# Designing a minibinder for a bacterial STAS/SEC14 domain-containing protein

Target sequence: MLEILDSRDDVIAIKMSHKITGADLETTMDCLVEALAKHEIIHVFVETEAIDGIEISALPSHMARAMPLFGKLDRFGRVAVVADQAWVRLESRLESALLPNISYRAYTPEEREQALAWACGISP

Starting binder sequence: GFLIPKKIKKLLSYYAKAAVYYAMIKRGKNKVYRKAAEKLLKKLEKELEEEEDEDVRKFYKAMIEMVKKFLN

Computed backbone of the complex, before any changes:
């Protein structure tokens, strides 16, 4: 399930929960592409909750669409991940340590409001 | 079908590594990260040979194709 959250024009804020469909992944990429067309730098807030499935048939095309963005990391400023599942937080920290130029933070659900405020540039 | 959590973790970890290697190669860190990507490619090819689930095989094939593309 995907929920688009209210935030700022230059902030992509989403929540993903339970089973992630191909339509969820397409909507996410559409939001990112649209924001990148309007802003030189965008910021990301992603909340995940109880992820227990991803539609495998949608992953090949999604990954192909998403891969070029990793060549444009200078277009990304702050990235906040809020995850209830420890394996999500751990995986995102390990991979982000190798990506210079991105301000990356992983949060617990209790820290959600802090994470959103930071992603929006409202608090340090 | 939907992937179970254990396979999700493994396959997403491979994608995350590929994405990091691509990002670093695009930033000019070619020597180290091209070697890392070549090692990942060999691992993906080996695991594809052992995989019987057609949807998971498509995932492996897509990743192999992407890694080959950014290495060339």
């Amino acid at each position: 399930m995907l929920e688009i959250l209210d935030s700022r024009d230059d902030v992509i804020a989403i929540k993903m929960s339970h089973k992630i469909t191909g339509a969820d992944l397409e909507t996410t990429m559409d939001c990112l592409v649209e924001a990148l067309a309007k802003h030189e730098i965008i910021h990301v807030f992603v909340e995940t909750e109880a992820i227990d499935g991803i539609e495998i048939s949608a992953l090949p095309s999604h990954m192909a669409r998403a891969m070029p963005l990793f060549g444009k990391l200078d277009r990304f400023g702050r990235v906040a991940v809020v995850a209830d599942q420890a394996w999500v937080r751990l995986e995102s920290r390990l991979e982000s340590a190798l990506l210079p130029n991105i301000s990356y933070r992983a949060y617990t659900p209790e820290e959600r409001e802090q994470a959103l405020a930071w992603a929006c540039g409202i608090s340090p | 079908g939907f992937l179970i959590p254990k396979k999700i973790k493994k396959l997403l970890s491979y994608y995350a590594k590929a994405a990091v290697y691509y990002a670093m190669i695009k930033r000019g860190k070619n020597k180290v990260y091209r070697k890392a990507a070549e090692k990942l490619l060999k691992k993906l090819e080996k695991e594809l040979e052992e995989e019987e689930d057609e949807d998971v095989r498509k995932f492996y094939k897509a990743m192999i194709e992407m890694v080959k593309k950014f290495l060339n």

All structures and outcomes here are predictions from a structural model, plausible but untested by experiment.

## Lys26→Arg and Lys58→Ala

The starting binder is the first template, the best design so far against which a variant is judged. Its Lys26 (helix 1) has no stable target contact, and Lys58 (helix 3) grazes target Pro60. Are these replacements bad news for binding?

Prediction: Neither good nor bad, so the template stays. Arg26 brushes target Gly71 and Ala58 still grazes Pro60, suggesting that both positions are peripheral.

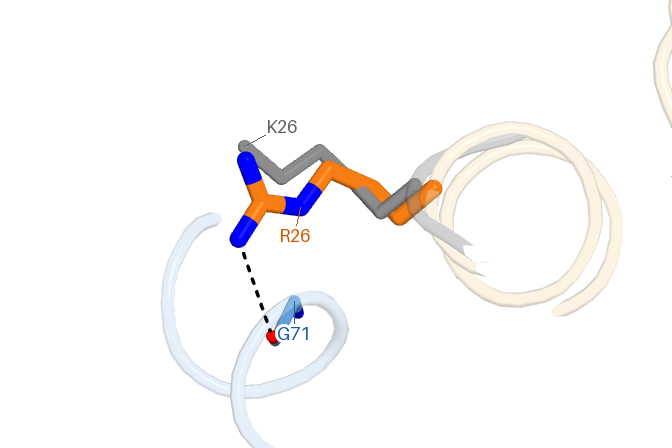
Lys26→Arg beside target Gly71, with the old side chain gray, the new one orange and target residues blue. These views use one predicted model apiece and draw its polar contacts as dashes; a bond that most other predictions lack is treated as absent in the text.

## Ala16→Ile and Phe59→Glu

Binder Ala16 (helix 1) rests against target Glu95, and Phe59 (helix 3) against target Ile56, Leu59 and Met63. Does binding rise with these replacements?

Prediction: No, it falls, and the template stays. Ile16 keeps its contact, while Glu59 trades target Met63 for Pro60. A charge in this nonpolar patch is probably costly, though Ile16 may contribute.

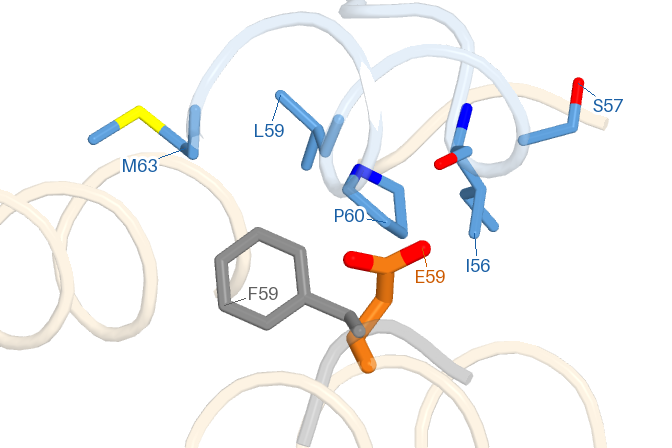
Phe59→Glu with target Ile56, Leu59, Pro60 and Met63.

## Lys17→Arg and Val20→Thr

In binder helix 1, Lys17 makes no lasting contact, while Val20 meets target Leu98 and Leu99. Would these replacements strengthen the grip?

Prediction: No, binding stays roughly where it was, and neither is kept. Arg17 remains free and Thr20 retains only target Leu98, so position 20 apparently accepts some polarity.

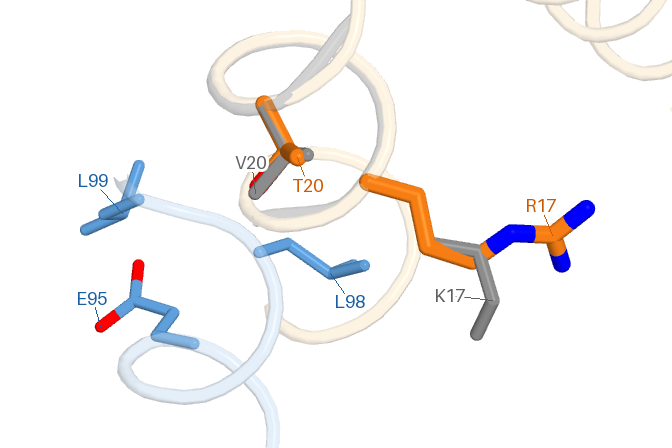
Val20→Thr and Lys17→Arg with target Glu95, Leu98 and Leu99.

## Phe2→Tyr and Asp55→Glu

Phe2, in the binder's N-terminal loop, lies across target Lys19, Thr21 and Gly53 through Glu55. Binder Asp55 (helix 3) touches target Ile56. Would skipping this variant mean missing a better binder?

Prediction: Yes, it binds better and becomes the template. Tyr2 keeps its partners except Thr21, and Glu55 still touches target Ile56. A hydroxyl may suit this partly polar surface, but the contacts do not explain the gain.

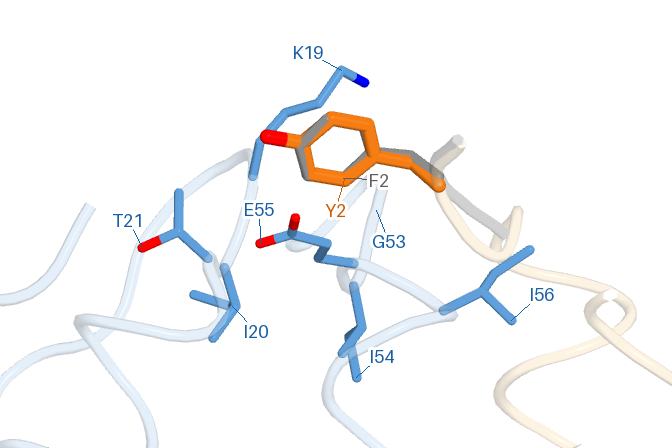
Phe2→Tyr with target Lys19, Thr21 and Gly53 through Ile56.

## Ala16→Ser and Val20→Ser

Binder Ala16 touches target Glu95, and binder Val20 touches target Leu98 and Leu99. Are two serines tolerated without loss of affinity?

Prediction: Yes, with affinity about unchanged, and the template stays. Ser16 hydrogen-bonds to target Glu91, while Ser20 keeps only Leu98. The new bond may offset lost packing.

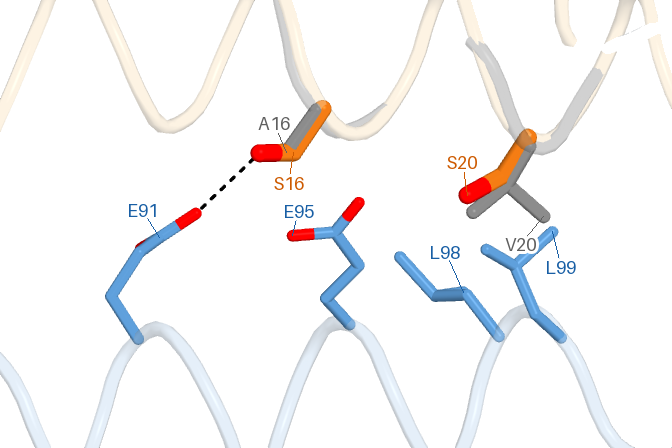
Val20→Ser and Ala16→Ser with target Glu91, Glu95, Leu98 and Leu99.

## Ile8→Val, Ser13→Ala, Arg27→Met and Glu55→Asp

In binder helix 1, Ile8 contacts target Gly53, Ile54 and Trp87, Ser13 grazes target Glu91, and Arg27 meets target Pro100. Binder Glu55 touches target Ile56. Could these replacements weaken the interaction?

Prediction: Yes, they likely weaken it, and none is kept. Val8 reaches only target Ile54, and Met27 makes just glancing contact. Valine may be too short to span the gap to Trp87, although no replacement is isolated.

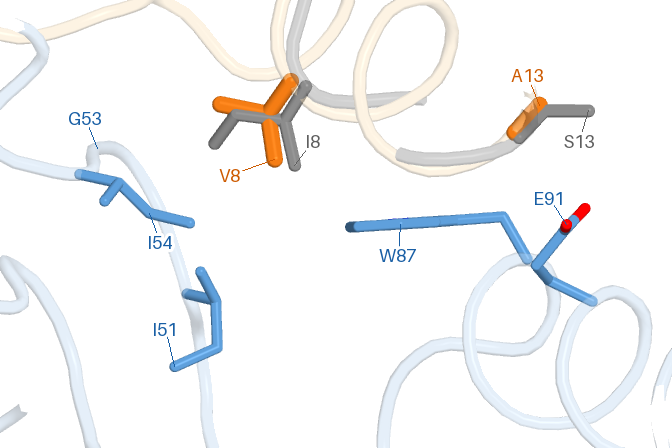
Ile8→Val and Ser13→Ala with target Gly53, Ile54, Trp87 and Glu91.

## Ile8→Leu, Tyr15→Phe, Ala16→Ser and Val20→Ser

Binder Tyr15 (helix 1) lies against target Met63 and Met67 and hydrogen-bonds to their backbone. Binder Ile8 meets target Gly53, Ile54 and Trp87, Ala16 meets Glu95, and Val20 meets Leu98 and Leu99. Is this combination bad news for binding?

Prediction: No, it is good news, and all four enter the template. Leu8 keeps its partners, Phe15 loses the hydrogen bonds but adds target Phe70, and binder Leu12 gains target Trp87. The serines were neutral by themselves, which points to better nonpolar packing from Leu8, Phe15 or both.

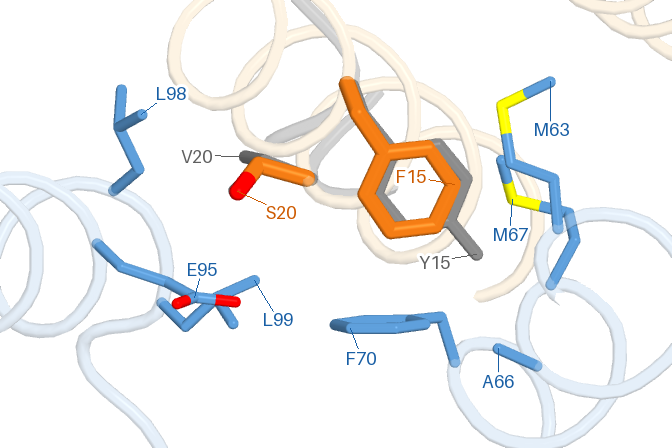
Tyr15→Phe and Val20→Ser with target Met63, Met67, Phe70, Leu98 and Leu99.

## Gly1→Gln, Tyr2→Phe, Arg27→Asn and Glu55→Asp

Binder Gly1 forms a backbone hydrogen bond with target Ile56, which binder Glu55 also touches. Binder Tyr2 covers target Lys19 and Gly53 through Glu55, and Arg27 meets target Asn101. Does binding rise?

Prediction: No, it stays flat, leaving the template in place. Gln1 keeps the backbone bond, Phe2 regains target Thr21, and Asn27 hydrogen-bonds to target Asn101. Added contacts here may offset the reversal of the earlier replacements at 2 and 55.

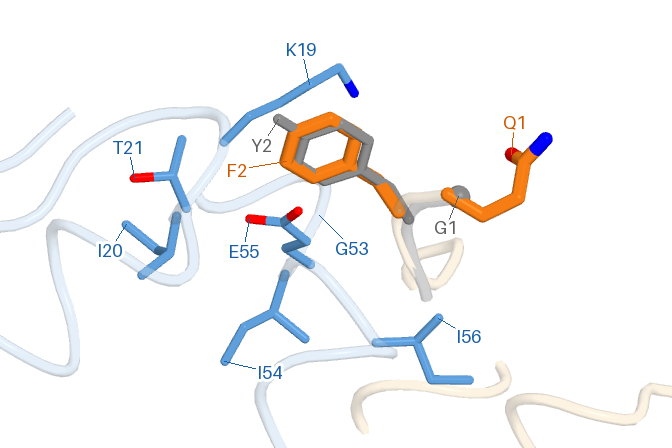
Tyr2→Phe and Gly1→Gln with target Lys19, Thr21 and Gly53 through Ile56.

## Lys9→Gln and Phe59→Val

Binder Lys9 (helix 1) leans on target Trp87, and Phe59 on target Leu59 and Met63. Would these replacements tighten the grip?

Prediction: Yes, binding strengthens, and this variant becomes the template. Gln9 keeps target Trp87, while Val59 adds target Pro60. Glutamate also reached Pro60, in a variant that lost ground, so compact nonpolar character may be what matters. Gln9 could equally contribute.

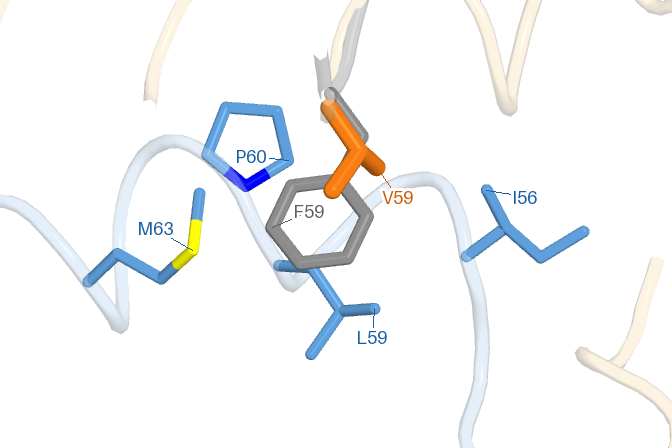
Phe59→Val with target Ile56, Leu59, Pro60 and Met63.

## Ile4→Thr and Lys43→Arg

Neither binder Ile4 (N-terminal loop) nor Lys43 (helix 2) contacts the target consistently. Would dropping this variant cost us a better binder?

Prediction: No, it binds about the same, and the template stays. Both new side chains also stay clear of the target, which probably explains the indifference.

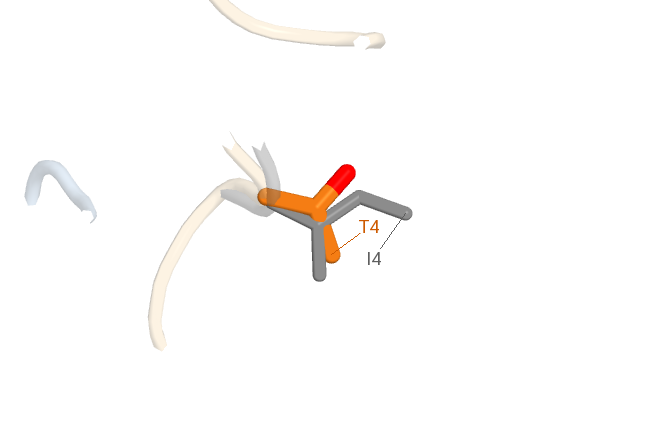
Ile4→Thr, with no target residue near enough to draw.

## Gly1→Asn and Ser13→Val

Binder Gly1 bonds to the backbone of target Ile56, and Ser13 now hydrogen-bonds to target Glu91. Are these replacements tolerated?

Prediction: Yes, affinity holds about level, and the template stays. Asn1 preserves the backbone bond, which needs no particular side chain. Val13 only brushes target Glu91 and Leu94, so the serine's bond seems dispensable.

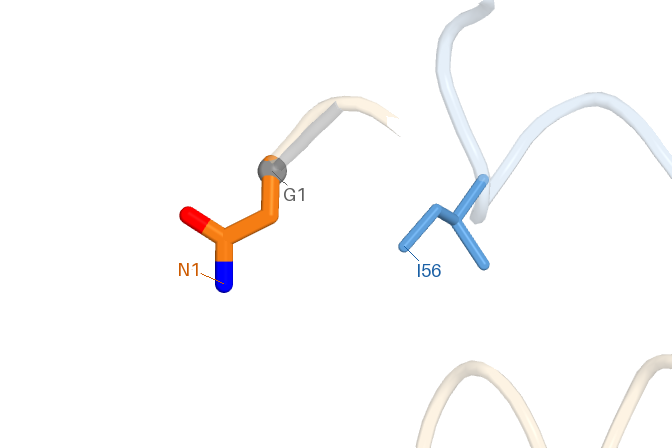
Gly1→Asn beside target Ile56.

## Gln9→Ile, Tyr22→Val, Ala23→Ile and Ala62→Asp

In binder helix 1, Gln9 touches target Trp87, Tyr22 covers target Met67, Phe70 and Gly71, and Ala23 nestles against target Phe70 and Leu73. Binder Ala62 (helix 3) meets target Pro60. Could these replacements weaken the interaction?

Prediction: Yes, severely, and the template stays. Val22 retains only target Met67, Ile23 shifts to Met67, Phe70 and Gly71, and Asp62 scarcely reaches the target. Losing a ring, crowding a snug site and placing charge beside nonpolar residues could each contribute.

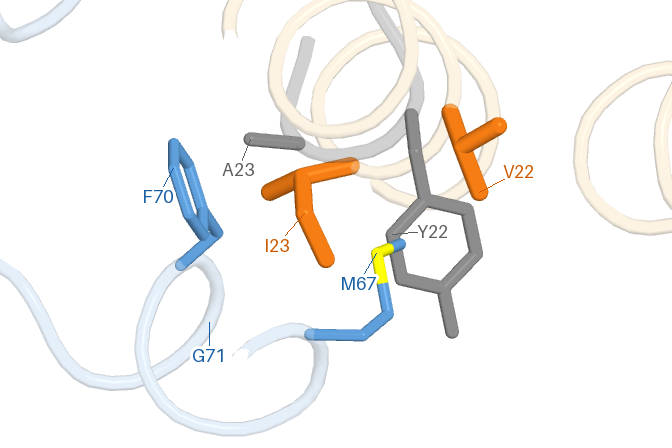
Ala23→Ile and Tyr22→Val with target Met67, Phe70 and Gly71, the old binder overlaid on the new pose.

## Leu3→Pro, Pro5→Phe, Ser16→Asn and Tyr33→Ile

Binder Leu3 (N-terminal loop) bonds to the backbone of target Ile54 and touches Ile56. Binder Pro5 (helix 1) meets target Asp52, Ser16 hydrogen-bonds to Glu91, and Tyr33 (helix 2) grazes Leu98. Is this variant bad news for binding?

Prediction: Neither good nor bad, and it is not kept. Pro3, lacking an amide hydrogen, loses its bond, and binder Gly1 lets go too. Phe5 spreads over target Ile51 through Gly53 and Trp87, perhaps compensating.

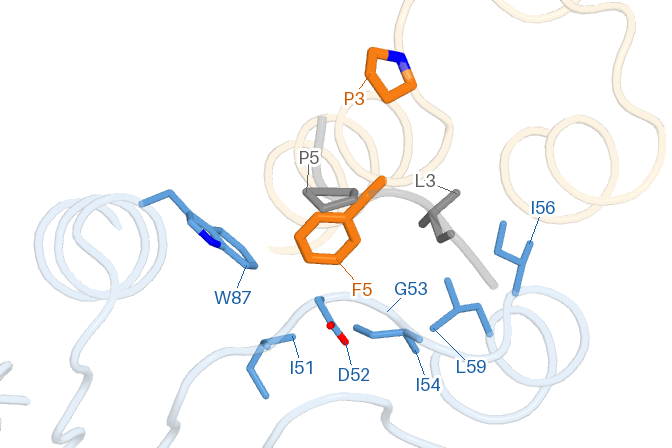
Pro5→Phe and Leu3→Pro with target Ile51 through Ile54, Ile56 and Trp87.

## Ser13→Tyr, Ala18→Gly, Ala23→Asn and Glu55→Asp

Binder Ser13 bonds to target Glu91, Ala18 (helix 1) grazes target Met67, Ala23 meets target Phe70 and Leu73, and Glu55 touches target Ile56. Does binding rise?

Prediction: No, it falls sharply, and the template stays. Tyr13 meets target Leu94, Gly18 touches nothing, and Asn23 loses target Phe70. Asparagine may be too large and polar here, and glycine may destabilize the helix.

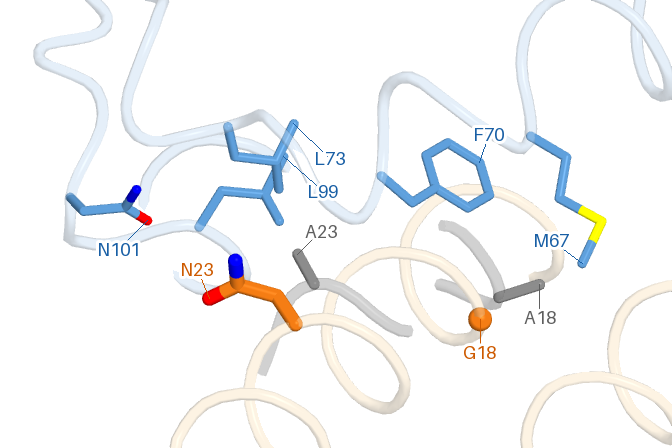
Ala23→Asn and Ala18→Gly with target Met67, Phe70 and Leu73.

## Ile4→Thr and Ser13→Val

Binder Ile4 has no regular partner, while Ser13 hydrogen-bonds to target Glu91. Would this pairing strengthen the grip?

Prediction: No, binding is roughly unchanged, so the template stays. Thr4 remains free and Val13 settles against target Leu94. Again, the serine's bond appears optional.

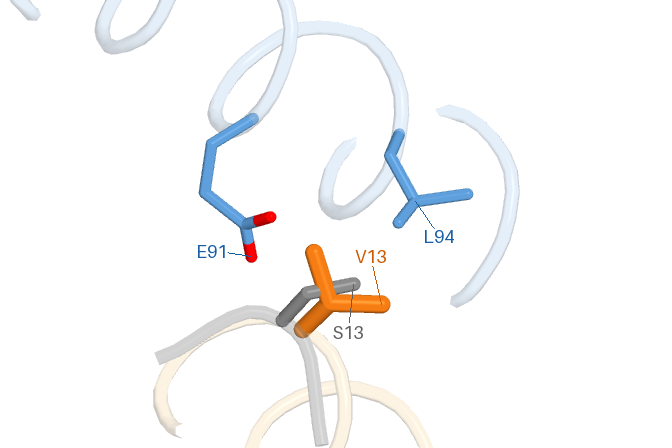
Ser13→Val with target Glu91 and Leu94.

## Ser13→Thr, Ser16→Thr, Ala19→Ser and Ser20→Glu

Along binder helix 1, Ser13 and Ser16 bond to target Glu91, Ala19 touches target Met67 and Phe70, and Ser20 touches target Leu98 and Leu99. Would passing over this variant mean missing a better binder?

Prediction: No, it binds similarly and is not kept. Thr13 preserves its bond, Thr16 does not, Ser19 retains target Phe70, and Glu20 lies along target Leu94 and Leu98. Position 20 may be exposed enough to accommodate charge.

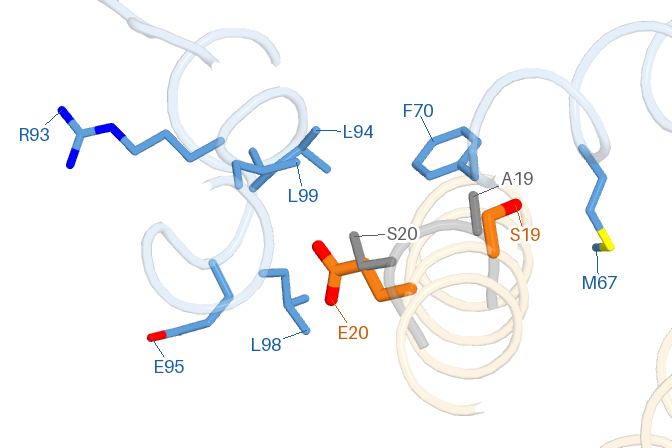
Ser20→Glu and Ala19→Ser with target Met67, Phe70, Leu94 and Leu98.

## Tyr2→Lys and Tyr22→Val

Binder Tyr2 covers target Lys19 and Gly53 through Glu55, while Tyr22 covers target Met67, Phe70 and Gly71. Are these replacements tolerated without loss of affinity?

Prediction: No, much affinity is lost, and the template stays. Lys2 finds no stable partner, the loop's backbone bonds to target Ile54 and Ile56 vanish, and Val22 keeps only Met67. Both rings plausibly act as anchors, though their shares cannot be separated.

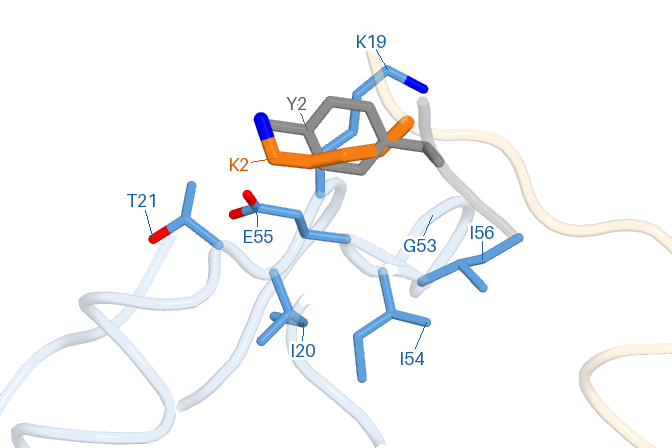
Tyr2→Lys with target Lys19 and Gly53 through Ile56.

## Leu8→Gln, Lys17→Tyr, Ala18→Leu and Tyr22→Leu

Binder Leu8 bridges target Gly53, Ile54 and Trp87. Binder Lys17 is free, Ala18 grazes target Met67, and Tyr22 covers target Met67, Phe70 and Gly71. Could these replacements weaken the interaction?

Prediction: Yes, they likely do, and none is kept. Gln8 hydrogen-bonds to the backbone of target Ile54 but loses Trp87, Tyr17 meets target Glu91, and Leu22 retains only target Phe70. The new contacts apparently cannot repay the lost packing.

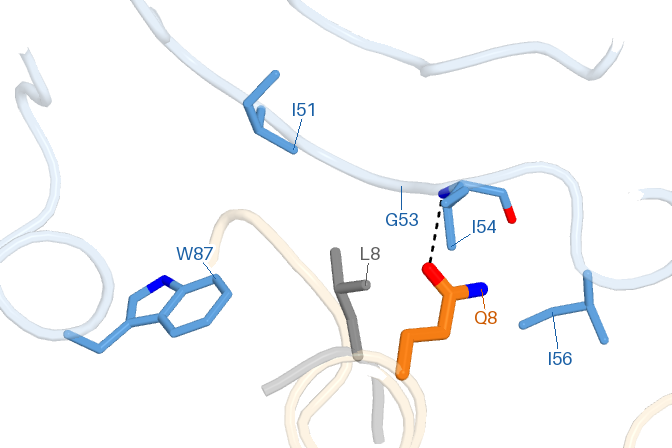
Leu8→Gln with target Gly53, Ile54, Ile56 and Trp87.

## Ser20→Gly and Glu55→Gln

Binder Ser20 touches target Leu98 and Leu99, and binder Glu55 touches target Ile56. Are these replacements bad news for binding?

Prediction: Neither good nor bad, so the template stays. Gln55 keeps its contact, suggesting the charge is unnecessary. Gly20 makes only light contact, but binder Tyr21 and Met24 reach target Leu98, perhaps compensating.

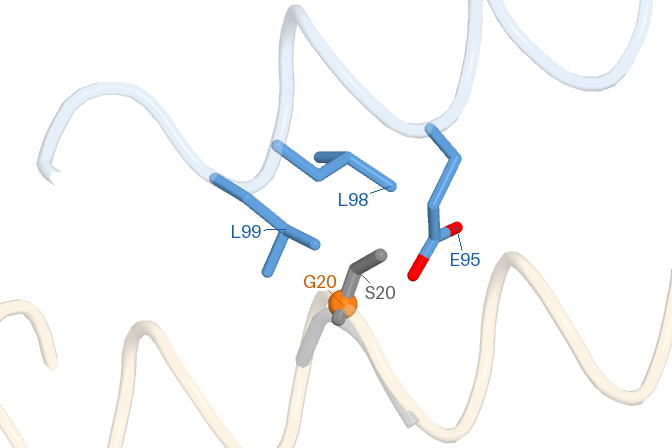
Ser20→Gly with target Glu95, Leu98 and Leu99.

## The resulting design

The best design carries Phe2→Tyr, Ile8→Leu, Lys9→Gln, Tyr15→Phe, Ala16→Ser, Val20→Ser, Asp55→Glu and Phe59→Val. It is predicted to bind far better than the starting binder, with a confidently modelled interface.

Final binder sequence: GYLIPKKLQKLLSYFSKAASYYAMIKRGKNKVYRKAAEKLLKKLEKELEEEEDEEVRKVYKAMIEMVKKFLN

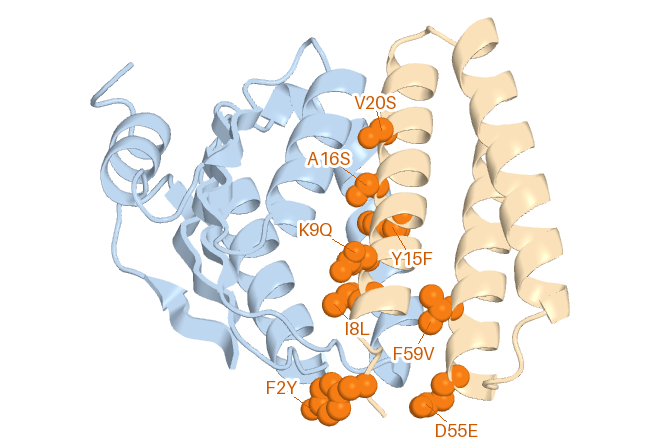
The whole final complex, with the target pale blue, the binder pale orange and side chains that differ from the start as orange spheres.

## What this target wants from a binder

The predictions favor a largely nonpolar interface, though each preference is inferred from replacements made in combination. The binder's N-terminal loop does well with an aromatic residue at 2 and backbone bonds to target Ile54 and Ile56. Helix 1 favors leucine at 8 and 12 against target Trp87, phenylalanine at 15 against target Met63 and Met67, tyrosine at 22 over target Phe70, and alanine at 23 beside target Leu73. Helix 3 favors valine at 59 and alanine at 62 near target Pro60.

Binder positions 1, 4, 13, 16 and 20 accept varied side chains. The predictions argue against shortening or adding polarity at binder position 8, removing the rings at 2 and 22, enlarging 23, putting glycine at 18, and placing negative charge at 59 or 62.